The target is an IS1 family transposase from an unclassified Gilliamella, possibly a single domain of it.

Target sequence: MDNVIRQLLAQYEPDLYQAILNLAQAKPTEVFQQAKAFKLWLTGLLKTAFMPCDYCHSLNTIRIGHRLNFRCKTCRRTFNPLKKYQLNKLSHHERWLPFIDLLLQGETYKTIQQQLGINANTAAKWQRYFFTLMEEQGFTLLVNYCRTKRRQRYRQTWLDINANSPHIKAK

Starting minibinder: MTEEEEFKALLDGLDEDGQELIALRFFIIEKLAEDPENLPVVKDYSKALLVIADQAGLSEEKKETIRRKIARLEEKMKEAAQ

Backbone model:
Amino acid sequence: MDNVIRQLLAQYEPDLYQAILNLAQAKPTEVFQQAKAFKLWLTGLLKTAFMPCDYCHSLNTIRIGHRLNFRCKTCRRTFNPLKKYQLNKLSHHERWLPFIDLLLQGETYKTIQQQLGINANTAAKWQRYFFTLMEEQGFTLLVNYCRTKRRQRYRQTWLDINANSPHIKAK
Amino acid sequence: MTEEEEFKALLDGLDEDGQELIALRFFIIEKLAEDPENLPVVKDYSKALLVIADQAGLSEEKKETIRRKIARLEEKMKEAAQ
Repeated sequence: MDNVIRQLLAQYEPDLYQAILNLAQAKPTEVFQQAKAFKLWLTGLLKTAFMPCDYCHSLNTIRIGHRLNFRCKTCRRTFNPLKKYQLNKLSHHERWLPFIDLLLQGETYKTIQQQLGINANTAAKWQRYFFTLMEEQGFTLLVNYCRTKRRQRYRQTWLDINANSPHIKAK
Repeated sequence: MTEEEEFKALLDGLDEDGQELIALRFFIIEKLAEDPENLPVVKDYSKALLVIADQAGLSEEKKETIRRKIARLEEKMKEAAQ
């Protein structure tokens, strides 16, 4: 795009300019689209103020406490919408979206531990639960993508270390 | 528990990516170690393996298990070179 044209768009058509920049910077792949859709879906699940009752389907429900539990005012039962996705067994839901981003980047368990303050066993457990959820909810490309990115990162580390060895590259 | 049993237990406790990451690379190291002249190469690959194990989040106890296994392998290579 010509620099003069770019400046005129930025000044007089800022919304169109931003849309063109987003399209030009986007790497629209099916994987990228699935990643955005999965994160949006999970965000909606975590932030909803209303949830139909799991038992009677009434909309007359209220979120109770600081957790994701709801009480139905019609049938007076308590329910947790995370339970049907088996996410009620995981803690620290505020760290889940950052964790998903690190998985999509192929980051090591050490980096995940350093950035999120969860140990490697917890990270492995969360990975199993979220990979299962991705597949069950129809985001079928994400698990292989995440695993491939991590394997590529470890291979590159191995190659970089060994490339500096005077003994391994002996001709 | 013997060192061989400890190392087998370590490998059995890894997930699929951990098995490929650690077990496969250690198998390559063991094959190189069959020739005692490869001791410098085995040492360098072993250092790289421990860096990878650290990035994979292995505990200090598990990394020490790997170090002991490597030390035993190097000892056998030095004995075979005599």

Every structure and outcome here is a computer prediction, and none has been measured in a lab.

## Candidate 1: Y45->K

Y45, on the binder's third helix, rests against target W158, N162 and I168. Predicted affinity with Y45->K is sharply up, and this becomes the current lead.

K45 touches target M1 and W158 and hydrogen-bonds to the W158 backbone. Binder I28 and I29 also reach W158, while the salt bridges from binder E16 to target R147 and from binder D17 to target R151 are lost. The flexible lysine may let the binder settle more closely around the tryptophan.

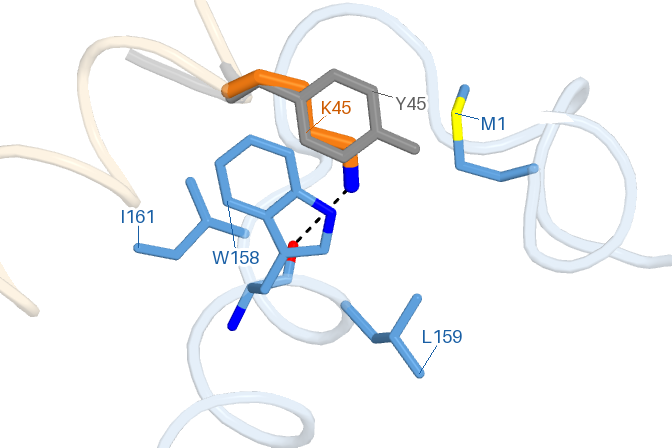
Y45->K near target M1, W158 and I161, with the old binder laid onto the new pose, the old side chain in gray, the new in orange and the target in blue. Only one of the repeated predictions is pictured each time, with dashes for its possible hydrogen bonds; the text goes by what most predictions agree on, which may be fewer bonds.

## Candidate 2: L21->F

L21, on the binder's second helix, contacts target Y154. L21->F appears highly detrimental to predicted binding and is dropped.

The ring reaches target Y154, R155 and W158, but the pose shifts. Binder I28 and I29 leave W158, and binder D17 loses a hydrogen bond to target Q127. The added bulk may disturb the arrangement that came with K45.

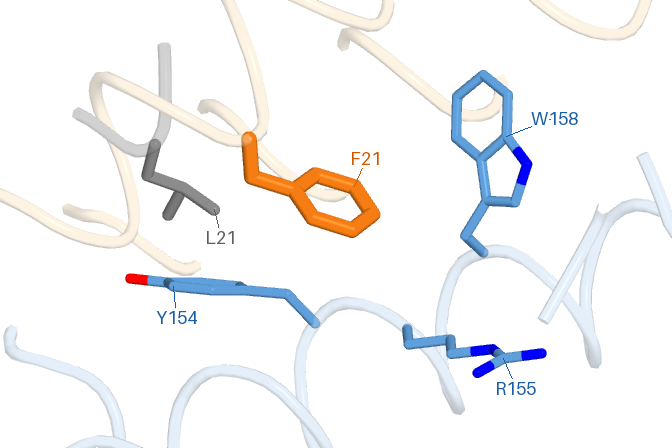
L21->F beside target Y154, R155 and W158.

## Candidate 3: D17->K, E20->V, P40->H

Binder D17 pairs with target R147 and hydrogen-bonds to Q127, while binder E20 touches target L16 and pairs with R151. P40 has no stable contact. With these mutations, predicted binding deteriorates severely against the current lead.

No reliable placement emerges. Removing two acids and adding a lysine beside target arginines is a plausible cause, though the three effects cannot be separated.

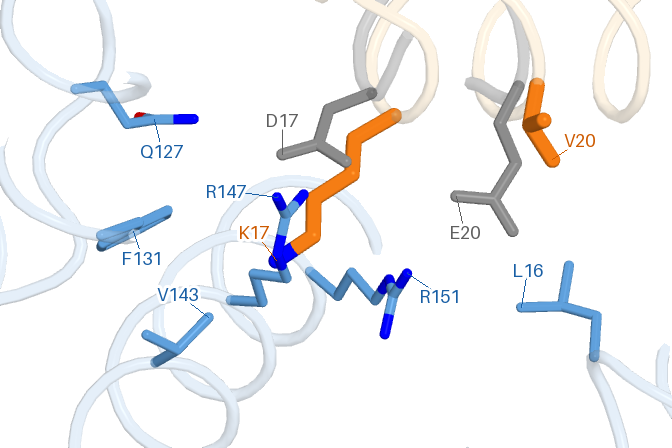
D17->K and E20->V laid onto the earlier pose, near target L16, Q127, R147 and R151.

## Candidate 4: L21->F, A23->E, K45->Y

Binder L21 contacts target Y154, A23 has no lasting partner, and K45 meets target M1 and W158. Predicted binding with this trio improves. It becomes the current lead, carrying F21, E23 and the original Y45.

The pose shifts, with F21 against target Y154, R155 and W158, and Y45 back on W158, N162 and I168. Binder D15 gains a salt bridge to target R150 and a hydrogen bond to Y154, while E23 stays unengaged. Since phenylalanine fared poorly in candidate 2, its value seems to depend on the accompanying residues. Y45 is the likelier partner, but a contribution from E23 cannot be excluded.

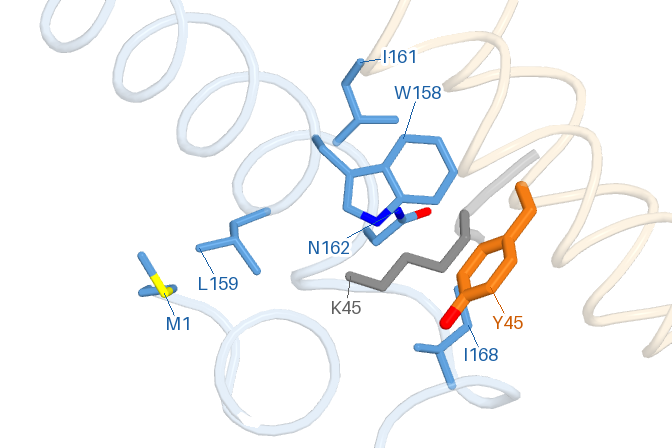
K45->Y among target M1, W158, N162 and I168.

## Candidate 5: G57->V

G57, in the loop after the binder's third helix, only grazes target A120. In the G57->V variant, the modelled association is much weaker than in the current lead.

Valine contacts target Y109, K110 and A120, but binder Q55 loses its backbone hydrogen bond to target T108. Glycine may allow a turn or a close approach that a branched side chain obstructs.

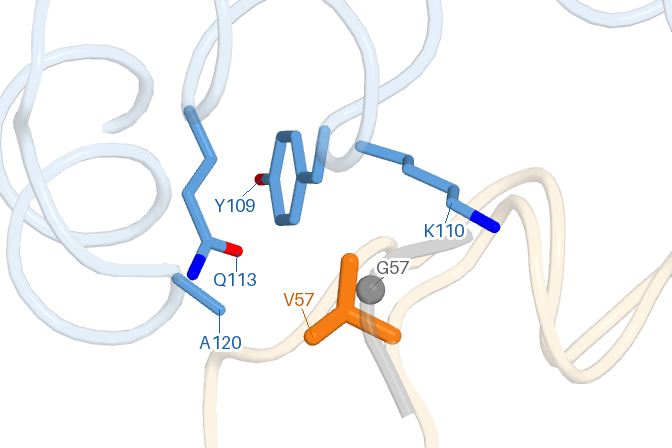
G57->V beside target Y109, K110, Q113 and A120.

## Candidate 6: D17->R, L24->M, V41->A

Binder D17 now bridges target R147 and R151, L24 has no persistent contact, and V41 lies against target H167 and I168. Predicted affinity for this combination is far down.

The complex has no dependable structure. Charge reversal between two arginines is the obvious suspect, although shrinking V41 could also cost packing.

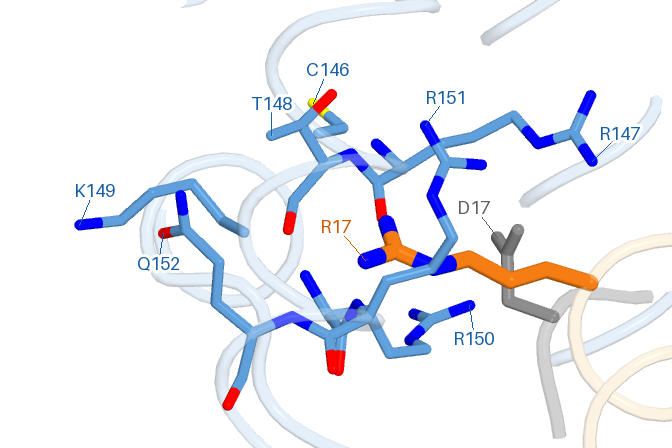
D17->R laid onto the earlier pose, near target R147, R150 and R151.

## Candidate 7: D17->Y

Here only binder D17, the partner of target R147 and R151, changes. D17->Y appears severely detrimental to predicted binding.

The binder's position becomes uncertain. Tyrosine is bulky and neutral, so it cannot replace either salt bridge. Together with the lysine and arginine variants, this suggests that the site needs a small acid.

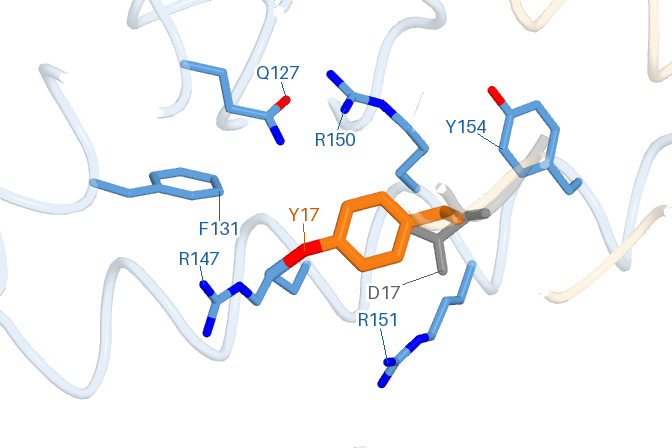
D17->Y with target Q127, R147, R150 and R151.

## Candidate 8: D15->L, E16->Q, F21->L

Binder D15, in the loop before the second helix, touches target Y109, pairs with R150 and hydrogen-bonds to Y154. Binder E16 pairs with target R147, and F21 covers target Y154, R155 and W158. Computed binding falls far below that of the current lead.

No convincing pose is found. Two negative charges and an aromatic ring disappear together, and any of these losses could matter.

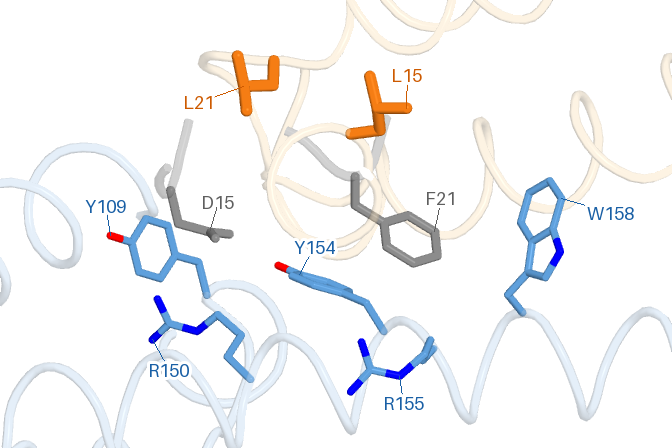
D15->L and F21->L laid onto the earlier pose, near target Y109, R150, Y154 and W158.

## Candidate 9: E20->D, F21->R, Q55->A

Binder E20 pairs with target R147, and F21 sits on target Y154, R155 and W158. Q55, late in the binder's third helix, makes backbone hydrogen bonds with target T108 and K110 and also bonds to T157. Predicted binding with these mutations worsens greatly.

The binding mode is unresolved. R21 would bring positive charge close to target R155, and alanine lacks the glutamine's amide, but neither effect is isolated.

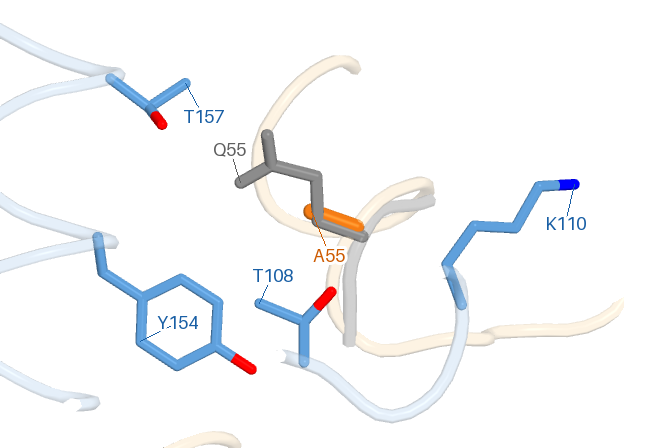
Q55->A laid onto the earlier pose, near target T108, K110, Y154 and T157.

## Candidate 10: L14->V, F21->V, A48->G

Binder L14 brushes target Y109, F21 spans target Y154, R155 and W158, and A48 nestles against target W158 and I161. In this variant, the interaction is expected to be much weaker than in the current lead.

V14 makes only glancing contacts, V21 keeps just Y154, and G48 scarcely reaches its two neighbors. Binder I52 also loses target T157. Thinner packing around W158 probably outweighs the new salt bridges, from binder D17 to target R150 and from binder R25 to target E13.

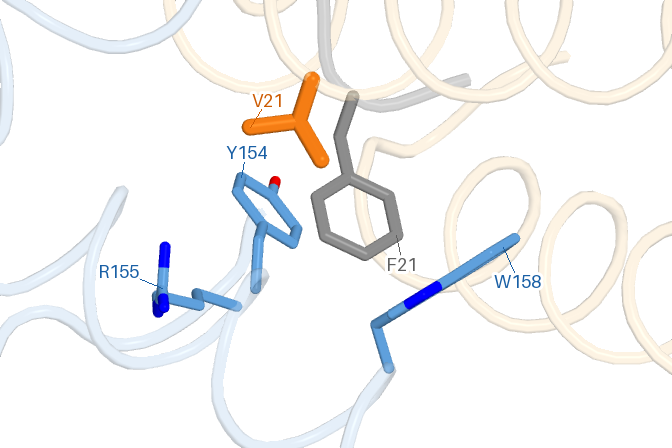
F21->V beside target Y154, R155 and W158.

## Candidate 11: R25->W

R25, on the binder's second helix, lies against target I5 and W158. Predicted affinity with R25->W is steeply down.

Tryptophan keeps both neighbors, and binder L14 and L49 gain contacts with target A120 and W158, respectively. Binder Q55 loses its hydrogen bond to target T157. These changes do not clearly explain so large a drop, though a rigid ring may fit less well than arginine's flexible, charged chain.

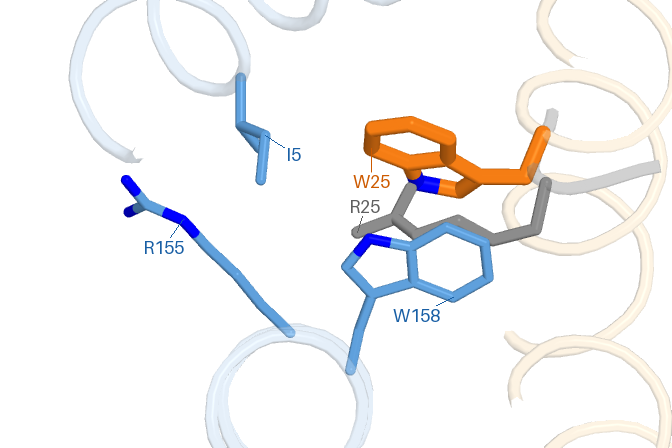
R25->W near target I5, R155 and W158.

## Candidate 12: D15->G, P40->I, A56->L

Binder D15 engages target Y109, R150 and Y154, P40 touches target H167, and A56 touches target Y154. The set appears very damaging to predicted binding.

No trustworthy complex results. Glycine removes the carboxylate that serves R150, and leucine may crowd Y154, but the blame cannot be assigned to one mutation.

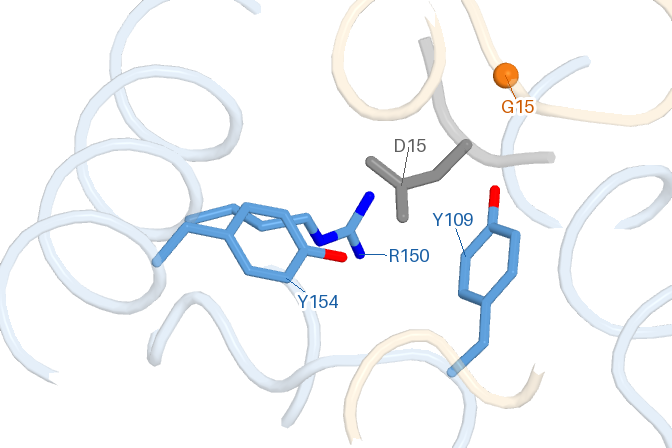
D15->G laid onto the earlier pose, near target Y109, R150 and Y154.

## Candidate 13: D17->Y, Q55->M

Binder D17 holds target R147 and R151, while Q55 bonds with target T108, K110 and T157. Modelled binding deteriorates heavily relative to the current lead.

The placement is again uncertain. D17->Y did this by itself, so the result says little about methionine at 55.

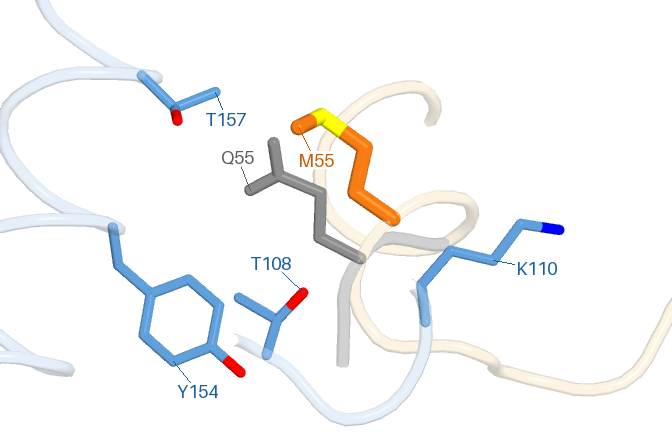
Q55->M laid onto the earlier pose, near target T108, K110, Y154 and T157.

## Candidate 14: R25->F

Binder R25 contacts target I5 and W158. Predicted binding with R25->F worsens, though less than with tryptophan.

Phenylalanine retains both contacts, and binder I52 gains one with target W158, so the contacts alone do not explain the decline. Both aromatic results suggest that this site prefers arginine's flexibility or charge, with the larger ring costing more.

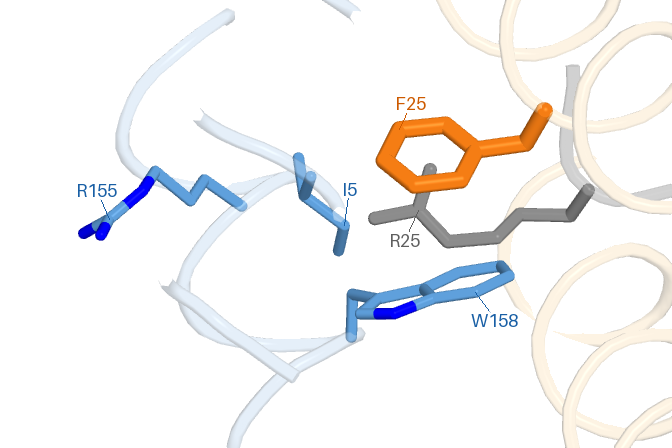
R25->F near target I5, R155 and W158.

## Candidate 15: D15->M, E16->Q, V41->L

Binder D15 and E16 pair with target R150 and R147, respectively, and V41 meets target H167 and I168. In this variant, the computed association is far weaker than in the current lead.

No pose can be trusted. As in candidate 8, both acids are neutralized, which points toward lost charge pairing without clearing V41->L.

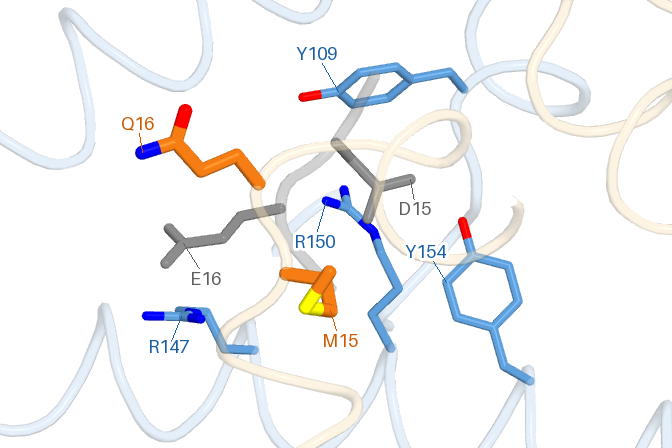
D15->M and E16->Q laid onto the earlier pose, near target Y109, R147, R150 and Y154.

## Candidate 16: E16->D

E16, at the start of the binder's second helix, forms a salt bridge with target R147. Predicted affinity with E16->D is down by a wide margin.

Aspartate keeps the charge but is one carbon shorter and hardly reaches R147. Extra contact between binder D54 and target K110 does not compensate. Reach seems to matter here as well as charge.

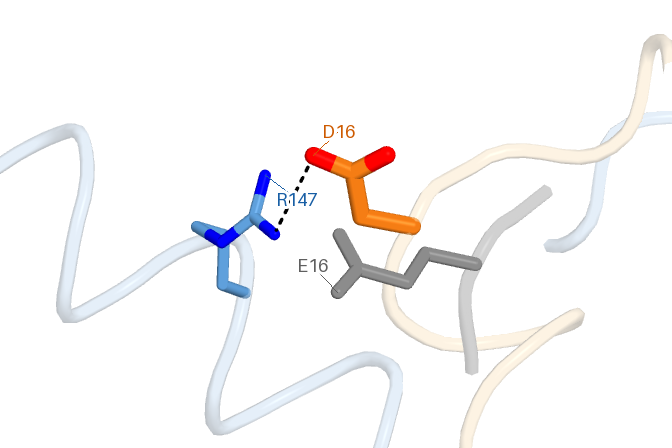
E16->D beside target R147.

## Candidate 17: Q55->P

Binder Q55 hydrogen-bonds with target T108, K110 and T157. Q55->P appears strongly detrimental to predicted binding.

The binder has no well-defined position. Proline lacks both a backbone NH and a side-chain amide, and it probably distorts the helix end that presents these bonds.

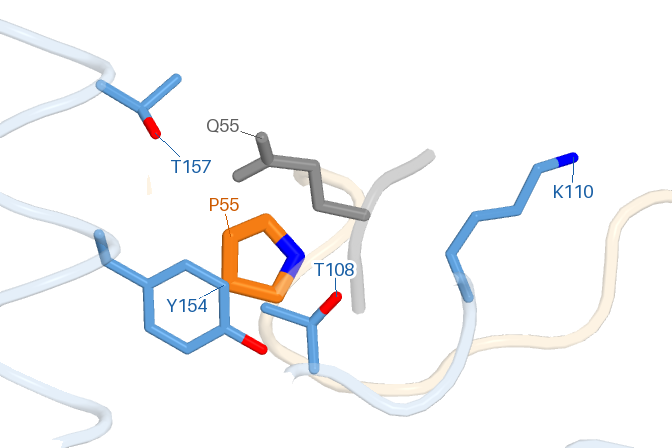
Q55->P laid onto the earlier pose, near target T108, K110, Y154 and T157.

## Candidate 18: E20->R, F27->K

On the binder's second helix, E20 pairs with target R147, and F27 has no consistent partner. Predicted binding improves over the current lead, and both mutations are kept.

R20 makes no stable contact, while K27 lies against target Y12. Binder L24 also reaches Y12, and binder R25 gains a salt bridge to target E13, although it sits near the like-charged R155. Binder E16 and D17 still pair with R147, which may make E20 dispensable. The gain plausibly comes from closer contact with the target's N-terminal region, but neither mutation is tested alone.

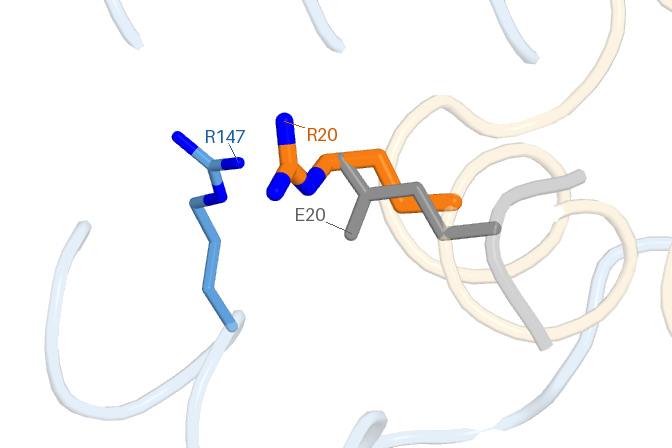
E20->R beside target R147.

## What the target wants

Candidate 18 is the best design overall, with a confidently modelled interface and far better predicted binding than the start. It carries E20->R, L21->F, A23->E and F27->K.

Final sequence: MTEEEEFKALLDGLDEDGQRFIELRFKIIEKLAEDPENLPVVKDYSKALLVIADQAGLSEEKKETIRRKIARLEEKMKEAAQ

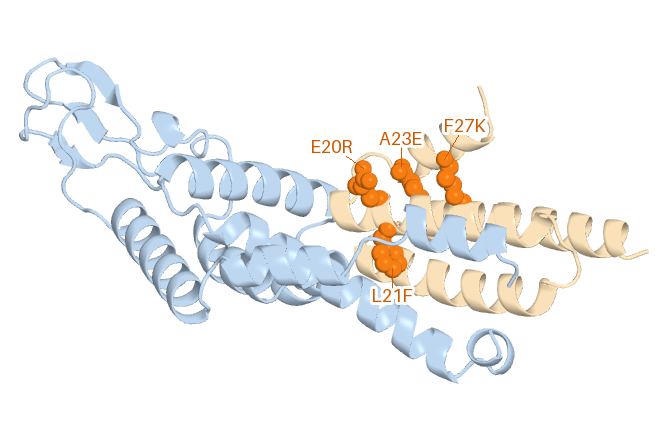
The final complex, with the target in pale blue, the binder in pale orange and side chains that differ from the start as orange spheres.

The predictions favor acids at binder positions 15 to 17, facing target R147, R150 and R151. The clearest evidence is for glutamate's reach at 16 and aspartate at 17, while D15 is only changed alongside other residues.

They also favor close packing along target Y154, W158 and I161, supplied by binder F21, Y45, A48, V51 and I52. F21 is favored in the company of Y45 and E23, and disfavored with K45 and A23. At one edge, binder P40, V41 and D44 meet target S165, H167 and I168. At another, binder D54 pairs with target K110, Q55 provides hydrogen bonds from an intact helix end, and G57 stays small. Arginine is preferred at binder 25, and binder L24, K27, I28 and K31 extend the interface over target L8, L9 and Y12.

The predictions argue against neutralizing, reversing or shortening the acids at 15 to 17, shrinking 21 and 48 together, and placing aromatics at 25, proline at 55 or valine at 57. Added contacts often accompany weaker predicted binding, so each is worth weighing against what it displaces.